The target was the ankyrin repeat domain-containing protein from Halonatronomonas betaini.

Target sequence, whose residues carry no prefix: MDAQNINDKTPLIFSARYNDSPEIINTLLDFGADPTIQDRDGMMALDYAEENPDLVETEAYDRLLEETEAAKN

Starting antibody Fv, numbered sequentially along each chain, with H: for heavy and L: for light: VH: QVQLQQSGPGLVKPSQTLSLTCGISGDSISASPNRWNWLRQSPSRGLEWLGRTYYLKRFLNDYAVSMKSRITINPDTSRNQFSLQLNSVTPEDTAVYYCARVERGRGGGPRGALDVWGRGTLVTVSS VL: QSVLTQPPSASGTPGQRVTISCSGSSSVAGFDNVNWYQQVPGKPPKLLIYYNNKRPSGVSDRFSGSKSGTSASLAISGLQSEDEADYYCEADDWVLDGQVFGGGTKLTVL

Predicted complex (target, then binder):
């Protein structure tokens, strides 16, 4: 579930950048995607999601934020 | 209204560096989350995405895999522009080069698509 | 390598409805965003459809988009002579971490 592409992006990171469907975020987290994996630029899914207007005010974003913070503590 | 203005030489010799600049008016190159792209178009290859630069906590670059070894895209915040450098060109690099914006913010335009394009610059690679 | 496949040409007569297909490889699966561009000869591409089926301001409602799985379609109803142009689909590719375009479809209005 956390396979990394040529720039070390996971499916969760890619979905946070490009997806206008928050259900994909929830599905990936339900299947145990690790929200703290960093791509080659040192960015996590949350970093991209903060700048995605299709996600930032959704429950999927809030969940991503909470799970990222929990995994880092 | 956002406009993109391209400049650069239209003739480049083989093995040299192709260098183009795209100026931005009506928007800022550091406006997160907008993305600033270079593309090209030729009869043999069609429309190709080359790469982009954008600001996310710092300036980041994404490059097409086929171009990664030869391409550099640089933002210039003081001039509100971004450049393309393509090293070691061959005649197969002859194309019309475009710069284009992807808007991803809350600005009311179409998000996630190349919504503003420069006029294009024909670059011919020939001896 | 990920490729978006379009028919190289399409044609219709004024007033007809024409569709242009765009199909992707498996590497474009898992995201829902296909964009469409119109290019009149001698000009840069112009955005027609974004996010599969949304029209930017100023684009006629004669243009519509749809997507099912890895296959997308642009439809042009009430075909007019000014619709004669090249049409490109575009999407993000997860494997290549970049944008890919279809080969383009030349639409002829007969």
């Amino acid at each position: 579930m956390d396979a990394q592409n040529i720039n070390d992006k996971t499916p969760l990171i890619f979905s946070a950048r490009y997806n206008d469907s928050p259900e994909i975020i929830n599905t990936l987290l339900d299947f145990g995607a690790d929200p703290t994996i960093q791509d080659r630029d040192g960015m996590m899914a949350l970093d991209y999601a903060e700048e995605n207007p299709d996600l930032v005010e959704t429950e999927a974003y809030d969940r991503l934020l909470e799970e990222t913070e929990a995994a880092k503590n | 209204q956002v406009q993109l203005q391209q400049s650069g030489p239209g003739l480049v010799k083989p093995s040299q560096t192709l260098s183009l600049t795209c100026g931005i008016s009506g928007d800022s190159i550091s406006a997160s989350p907008n993305r600033w792209n270079w593309l090209r178009q030729s009869p043999s290859r069609g429309l190709e995405w080359l790469g982009r630069t954008y600001y996310l906590k710092r300036f980041l670059n994404d490059y097409a895999v086929s171009m990664k070894s030869r391409i550099t895209i640089n933002p210039d915040t003081s001039r509100n522009q971004f450049s393309l450098q393509l090293n070691s060109v061959t005649p197969e690099d002859t194309a019309v080069y475009y710069c284009a914006r992807v808007e991803r913010g809350r600005g009311g335009g179409p998000r996630g698509a190349l919504d503003v394009w420069g006029r294009g610059t024909l670059v011919t690679v020939s001896s | 390598q990920s490729v978006l496949t379009q028919p190289p040409s399409a044609s219709g007569t004024p007033g007809q409805r024409v569709t242009i297909s765009c199909s992707g490889s498996s590497s474009v699966a898992g995201f829902d965003n296909v964009n469409w561009y119109q290019q009149v000869p001698g000009k840069p591409p112009k955005l027609l459809i974004y996010y599969n089926n949304k029209r930017p301001s100023g684009v006629s409602d004669r243009f519509s988009g749809s997507k099912s799985g890895t296959s997308a379609s642009l439809a042009i109803s009430g075909l007019q002579s000014e619709d004669e142009a090249d049409y490109y689909c575009e999407a993000d590719d997860w494997v290549l971490d970049g944008q890919v375009f279809g080969g383009g479809t030349k639409l002829t209005v007969l």

Every structure and binding effect here was computed, and nothing was measured.

## Step 1: H:R104T and L:L96V

We began with H:R104T and L:L96V. In CDR-H3, H:R104 hydrogen-bonded to the target's R17 backbone and rested against Y18, while L:L96 in CDR-L3 grazed I6.

Here's what the pair did to predicted affinity: it left it about unchanged, so we kept the starting design. The threonine only brushed P53, and the valine still grazed I6. Apparently the arginine's contacts were dispensable.

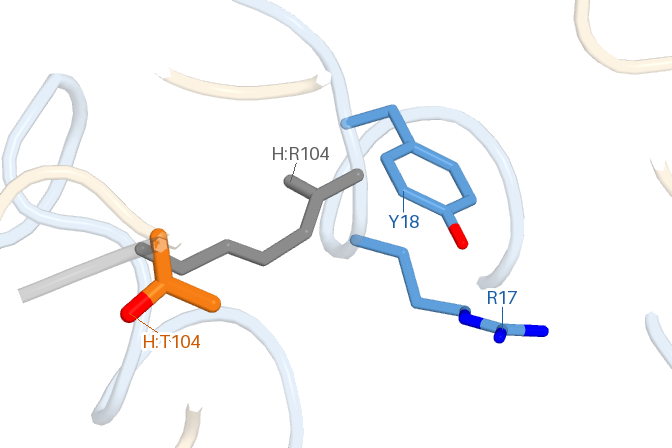
H:R104T beside target R17 and Y18, with the old side chain gray, the new one orange and the target's residues blue. Only one of the repeated predictions is pictured each time, with dashes for its possible hydrogen bonds; only those that persist from model to model count as bonds in the text.

## Step 2: H:R104V, L:W94S and L:V95M

Next came H:R104V, with L:W94S and L:V95M in CDR-L3. H:R104 met R17 and Y18, and L:V95 skimmed N5 and I6. L:W94 covered A3, N5, P11 and F14, its backbone hydrogen-bonding to N5.

The trio was a predicted loss for binding. H:V104 grazed E51 and P53, and L:M95 made a backbone hydrogen bond with I6. Serine kept the N5 bond but packed only against F14, so the missing ring probably left nonpolar surface uncovered.

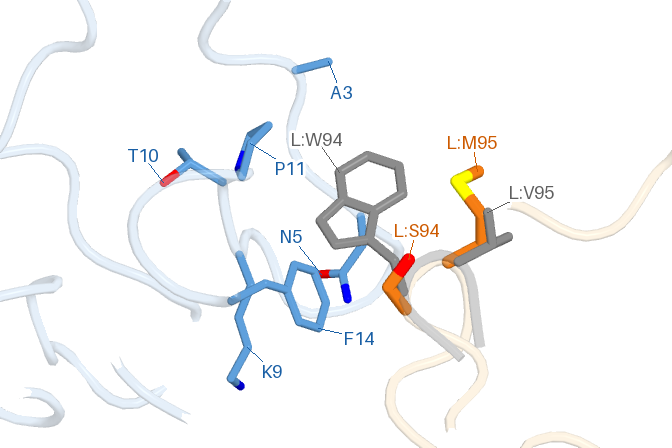
L:W94S and L:V95M near target A3, N5, P11 and F14.

## Step 3: H:L56R and H:N61Q

In CDR-H2 we had H:L56R and H:N61Q. The leucine nestled among M43, D47, Y48 and E51, while the asparagine had no lasting contact.

It seemed these mutations, placed in the running best, were unfavorable to modelled binding. The variant could not be positioned reliably, so we had no contacts to read. Perhaps arginine suited the methionine and tyrosine poorly, despite the acids nearby.

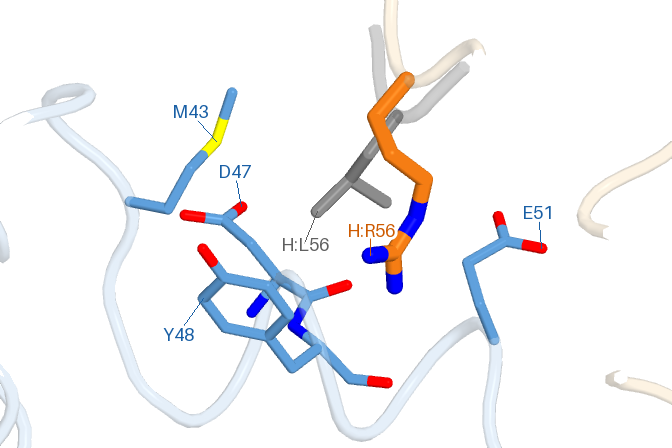
H:L56R laid onto the earlier design's pose, among target M43, D47, Y48 and E51.

## Step 4: H:R35I, L:D92Q and L:W94F

This step combined H:R35I, L:D92Q and L:W94F. H:R35 in CDR-H1 sat near the target's equally positive R17. L:D92 lay against F14 and Y18, and L:W94 spanned A3, N5, P11 and F14.

Here's what they did: they raised predicted affinity, and all three entered the running best. Isoleucine just touched R17, glutamine stayed on F14 and Y18, and phenylalanine fitted against N5, K9, T10, P11 and F14. H:Y54 gained packing on R17, though the salt bridges from L:D97 to R17 and H:R106 to E57 disappeared. Less repulsion, a neutral group on the aromatics and a better-seated ring could each have helped.

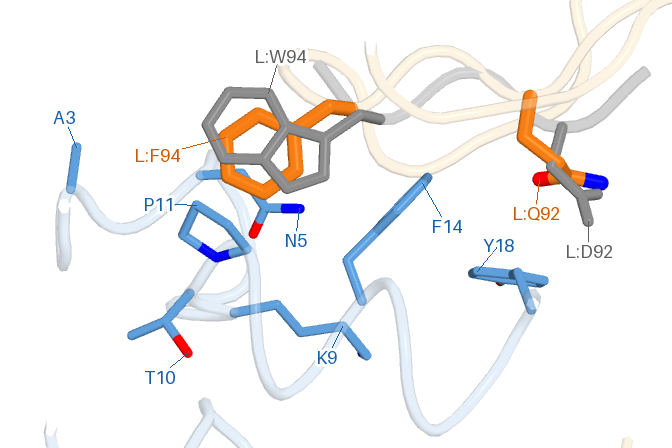
L:W94F and L:D92Q near target N5, K9, P11, F14 and Y18.

## Step 5: H:R104Y, L:F94L and L:D97T

Now consider H:R104Y, L:F94L and L:D97T. H:R104 bonded to R17's backbone, close to its positive charge, and L:F94 occupied its patch by P11 and F14. L:D97 hydrogen-bonded to N7 and formed a salt bridge with K9, both in a target loop.

The combination was a large predicted loss for binding, and no trustworthy pose emerged. Giving up both ring and acid may have undermined CDR-L3, although the tyrosine could also have contributed.

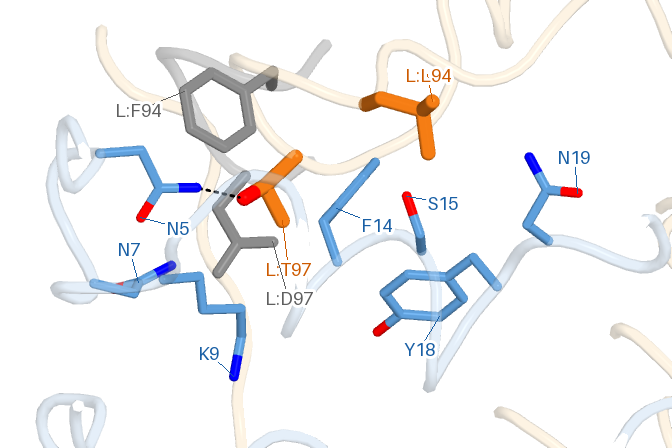
L:D97T and L:F94L near target N5, N7, K9 and F14.

## Step 6: H:N61W, H:R111A and L:F94L

L:F94L returned, alongside H:N61W and H:R111A. L:F94 covered N5, K9, T10, P11 and F14, the H:N61 backbone now bonded to R40, and H:R111 in CDR-H3 paired with D54.

In the running best, this set appeared unfavorable to computed binding. Tryptophan preserved the R40 bond, but alanine lost the salt bridge. Leucine kept the N5 backbone bond yet packed only on F14, and L:Q92 slipped off that ring. Lost charge pairing and thinner packing were both plausible causes.

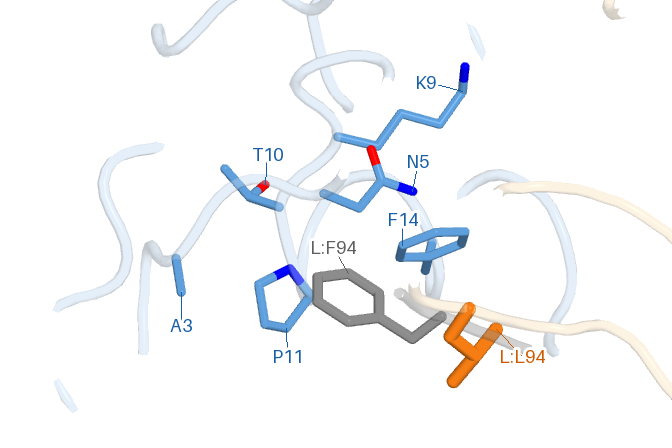
L:F94L near target N5, K9, T10, P11 and F14.

## Step 7: L:Y51W and L:D97H

Then came L:Y51W and L:D97H. L:Y51 in CDR-L2 leaned on D20, while L:D97 held N7 and K9.

Here's what happened to predicted affinity: it fell sharply. The prediction settled on no dependable arrangement. Histidine could not supply a negative charge for K9, which may have mattered, but we could not exclude the bulkier tryptophan.

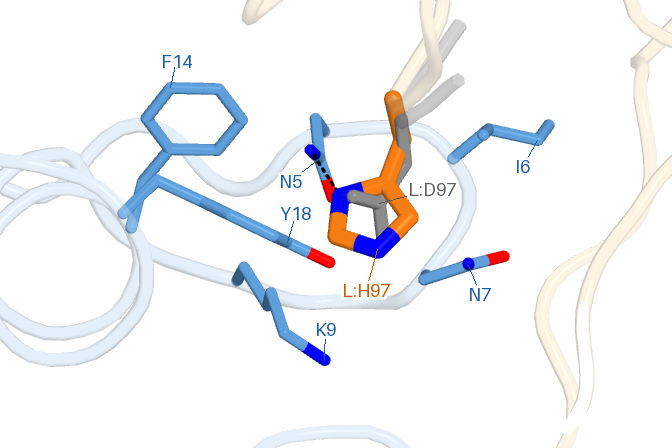
L:D97H near target N5, N7 and K9.

## Step 8: H:R52G and H:N61D

Back in CDR-H2, we had H:R52G and H:N61D. H:R52 hydrogen-bonded to Y18 but sat near positive R17, and H:N61 reached R40 through its backbone.

The pair was roughly binding-neutral in the prediction and was not kept. Glycine lost touch with the target, aspartate retained the R40 bond, and framework H:K68 regained a hydrogen bond to N7. Relief from repulsion may have offset the lost Y18 bond.

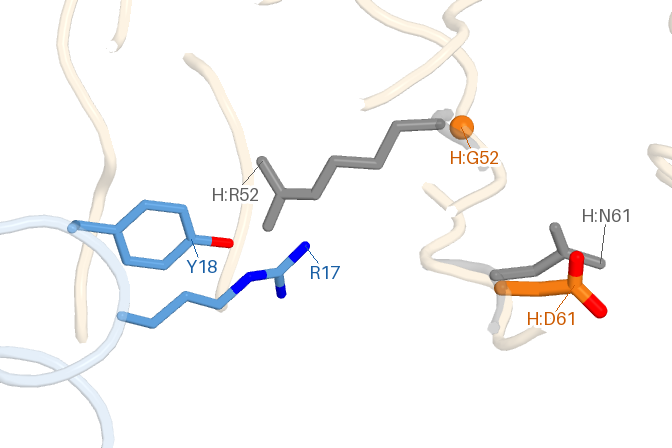
H:R52G and H:N61D, with target R17 and Y18.

## Step 9: H:R104H and L:L96S

Our next mutations were H:R104H and L:L96S. The arginine still bonded to R17's backbone while bringing like charges together, and the leucine grazed I6.

It seemed the two were favorable to predicted binding, and both joined the running best. Histidine lightly touched R17, E51 and P53, and serine grazed I6. Reduced repulsion was possible, but other uncharged residues at H:104 had come with no gain, so these light contacts did not settle the reason.

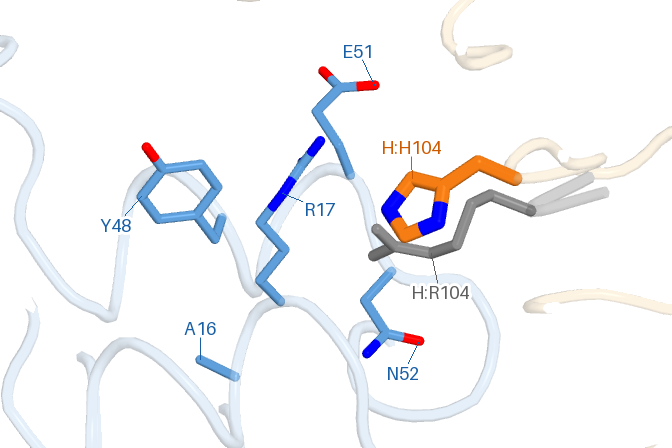
H:R104H near target R17, Y48, E51 and N52.

## Step 10: H:L56F, H:R58S and L:D93L

Here we had H:L56F, H:R58S and L:D93L. H:L56 sat against M43, Y48 and E51, H:R58 hydrogen-bonded to D41's backbone, and L:D93 skimmed F14.

What did they do to the binder? They lowered its predicted affinity. Phenylalanine added contact with D47 while H:K57 lost its packing there, serine no longer reached the target, and L:L93 still only skimmed F14. The ring may have crowded its neighbor, or the D41 bond may have been missed.

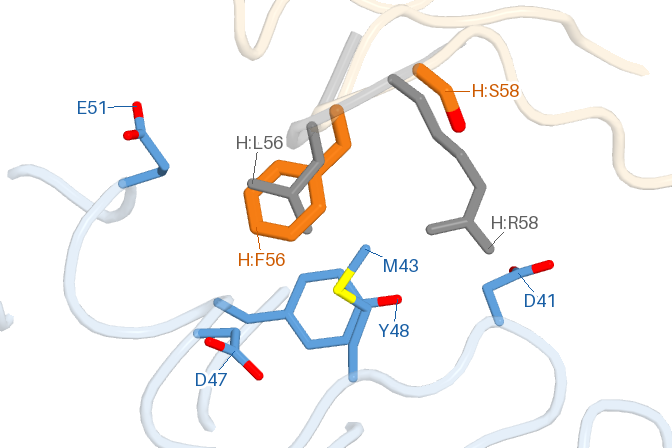
H:L56F and H:R58S near target D41, M43, D47, Y48 and E51.

## Step 11: H:R52G, L:Y51R and L:D97S

This time H:R52G came with L:Y51R and L:D97S. H:R52 bonded to Y18, L:Y51 touched D20 and now hydrogen-bonded to D54, and L:D97 engaged N7 and K9.

Together they were a loss for modelled binding. Glycine again made no steady contact, while L:R51 gained salt bridges to D20 and D54. Serine kept the N7 bond but let go of K9, and L:V95 lost a backbone bond to I6. Since H:R52G had been tolerated in step 8, suspicion fell on the light chain, especially the missing acid.

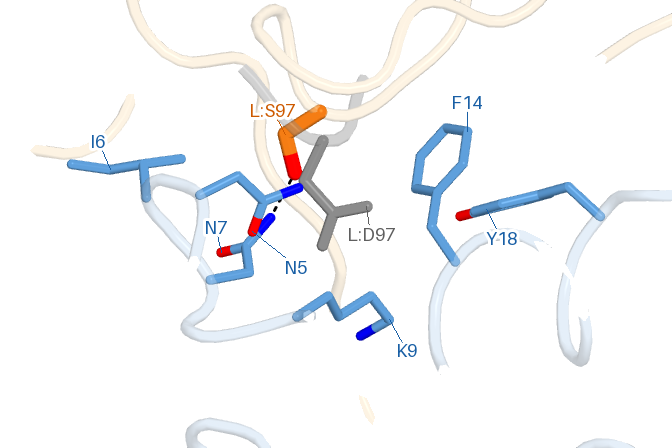
L:D97S near target I6, N7 and K9.

## Step 12: L:Q92G and L:F94K

Within CDR-L3 came L:Q92G and L:F94K. The glutamine rested on F14 and Y18, along one target helix, and the phenylalanine covered the adjoining patch through P11 to N5.

Placed in the running best, these looked strongly unfavorable to predicted binding. Glycine lost contact, and lysine retained only the N5 backbone bond and packing on F14. The light chain's hydrogen bonds to D20 and D54 also vanished. Stripping cover from this largely nonpolar face probably loosened the chain's grip.

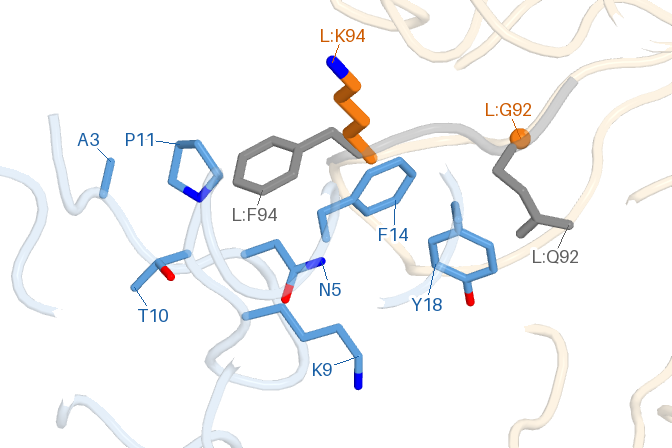
L:F94K and L:Q92G near target N5, P11, F14 and Y18.

## Step 13: H:H104D, L:Q92V and L:D97L

We moved to H:H104D, L:Q92V and L:D97L. The histidine brushed R17, E51 and P53, the glutamine lay on F14 and Y18, and the aspartate held N7 and K9.

Here's what that did: predicted affinity dropped steeply. With no credible pose, any explanation was tentative. Leucine could offer neither a side-chain hydrogen bond nor a salt bridge, and the new aspartate might have repelled E51.

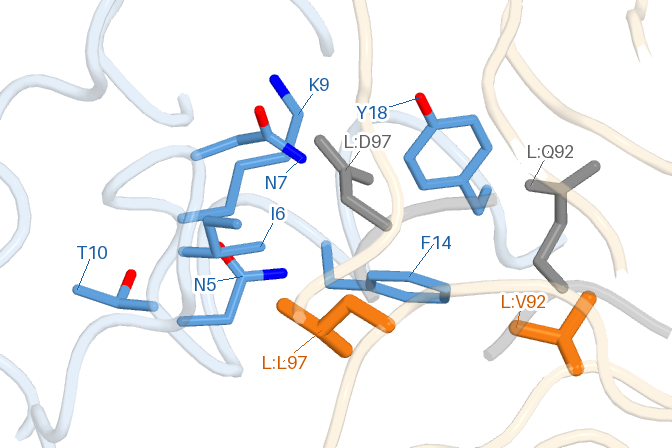
L:D97L and L:Q92V near target N7, K9, F14 and Y18.

## Step 14: H:L56K, H:G105N and H:R111L

The heavy chain received H:L56K, H:G105N and H:R111L. H:L56 contacted M43, Y48 and E51, H:G105 grazed P53, and H:R111 lay on P53 while pairing with D54.

These amounted to a predicted loss for binding. Lysine gained a salt bridge to E51 and a bond to D47's backbone, and asparagine still grazed P53. H:L111 packed on P53 and D54 without the charge pairing. The new salt bridge apparently did not make up for what was surrendered.

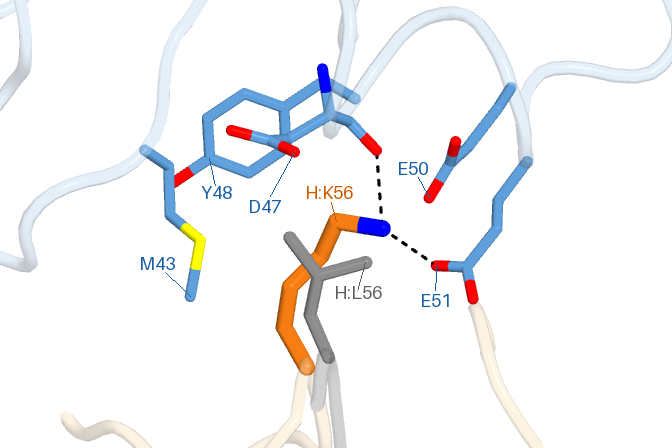
H:L56K among target M43, D47, Y48 and E51.

## Step 15: H:G107R and L:Q99T

Next were H:G107R in CDR-H3 and L:Q99T in CDR-L3. Neither original residue touched the target consistently.

It seemed this pair favored computed binding, and both were carried into the running best. Neither new residue made steady contact, and H:R106 lost its packing on P53, so contacts did not explain the gain. Loop shape or longer-range attraction to the acidic target might have contributed.

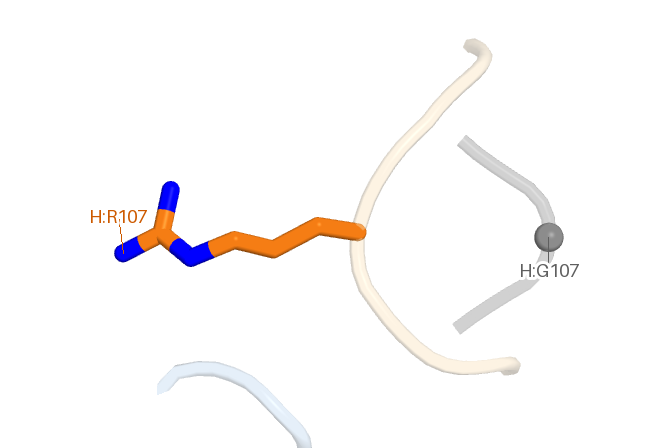
H:G107R, with the old binder laid onto the new pose and no target residue close enough to draw.

## Step 16: H:K57R, L:G30V and L:D32S

H:K57R arrived with L:G30V and L:D32S in CDR-L1. The lysine packed on M43 and D47 and salt-bridged the latter. L:G30 had no regular contact, and L:D32 grazed Y18.

Here's what they did to expected affinity: they kept it about level, and the running best stood. Arginine retained the salt bridge and M43 packing, valine brushed I24, and serine made no steady contact. Either positive side chain seemed able to serve D47.

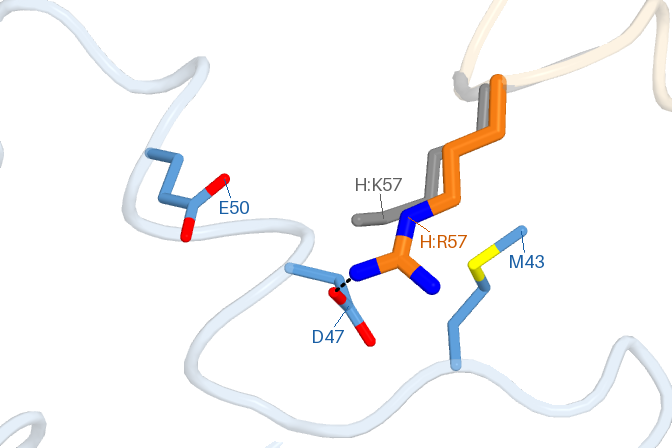
H:K57R near target M43, D47 and E50.

## Step 17: H:H104F and L:V95I

Now take H:H104F and L:V95I. The histidine had come to hydrogen-bond with E51's backbone, and the valine shared a backbone-to-backbone bond with I6.

The pair was about binding-neutral by prediction and was not adopted. Isoleucine kept the I6 bond, which needed no particular side chain. Phenylalanine only brushed R17, Y18, E51 and P53, but H:P33 gained packing on E51 and H:R106 bonded to E50's backbone, perhaps compensating.

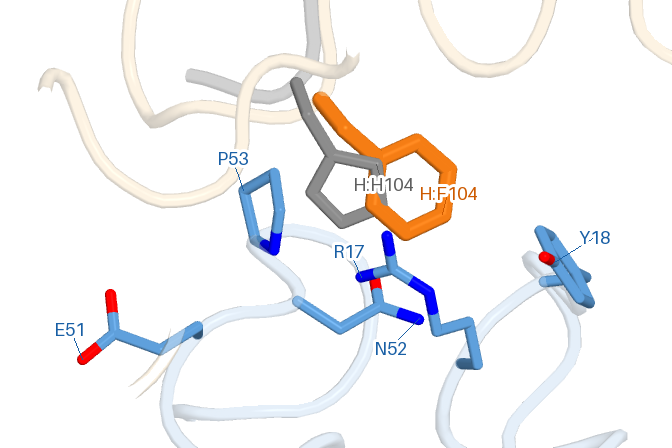
H:H104F near target R17, Y18, E51 and P53.

## What this target wanted

The overall best came from step 15 and carried H:R35I, H:R104H, H:G107R, L:D92Q, L:W94F, L:L96S and L:Q99T. Its predicted binding was far better than the start's, with a confidently modelled interface.

Its sequence was: VH: QVQLQQSGPGLVKPSQTLSLTCGISGDSISASPNIWNWLRQSPSRGLEWLGRTYYLKRFLNDYAVSMKSRITINPDTSRNQFSLQLNSVTPEDTAVYYCARVEHGRRGGPRGALDVWGRGTLVTVSS VL: QSVLTQPPSASGTPGQRVTISCSGSSSVAGFDNVNWYQQVPGKPPKLLIYYNNKRPSGVSDRFSGSKSGTSASLAISGLQSEDEADYYCEAQDFVSDGTVFGGGTKLTVL

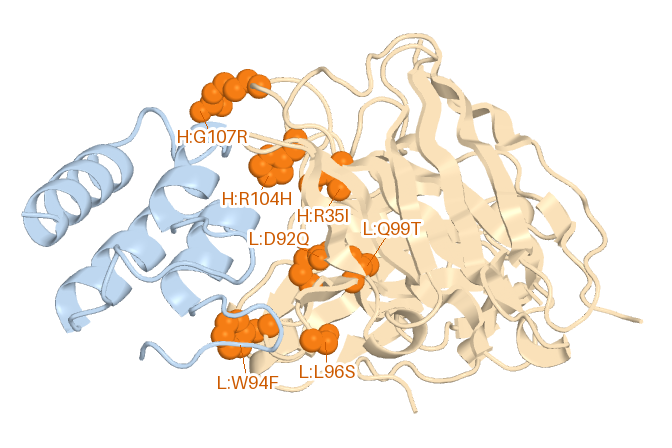
The final complex, with the target pale blue, the binder pale orange and side chains that differ from the start as orange spheres.

Mutations always came in groups, so these lessons were inferences. In CDR-L3, the predictions favored an aromatic ring at L:94 over P11 and F14, neutral glutamine at L:92 against F14 and Y18, and aspartate at L:97 for N7 and K9.

On the heavy chain, they favored leucine at H:56 against M43 and Y48, a positive residue at H:57 for D47, and arginine at H:111 for D54. Near R17, they preferred isoleucine at H:35 and histidine at H:104 to the original arginines, although H:104 also tolerated threonine and phenylalanine.

They argued against removing the L:94 ring or the L:97 acid, and against charged or bulkier residues at H:56. Extra salt bridges did not ensure better predicted binding when established contacts were lost along the way.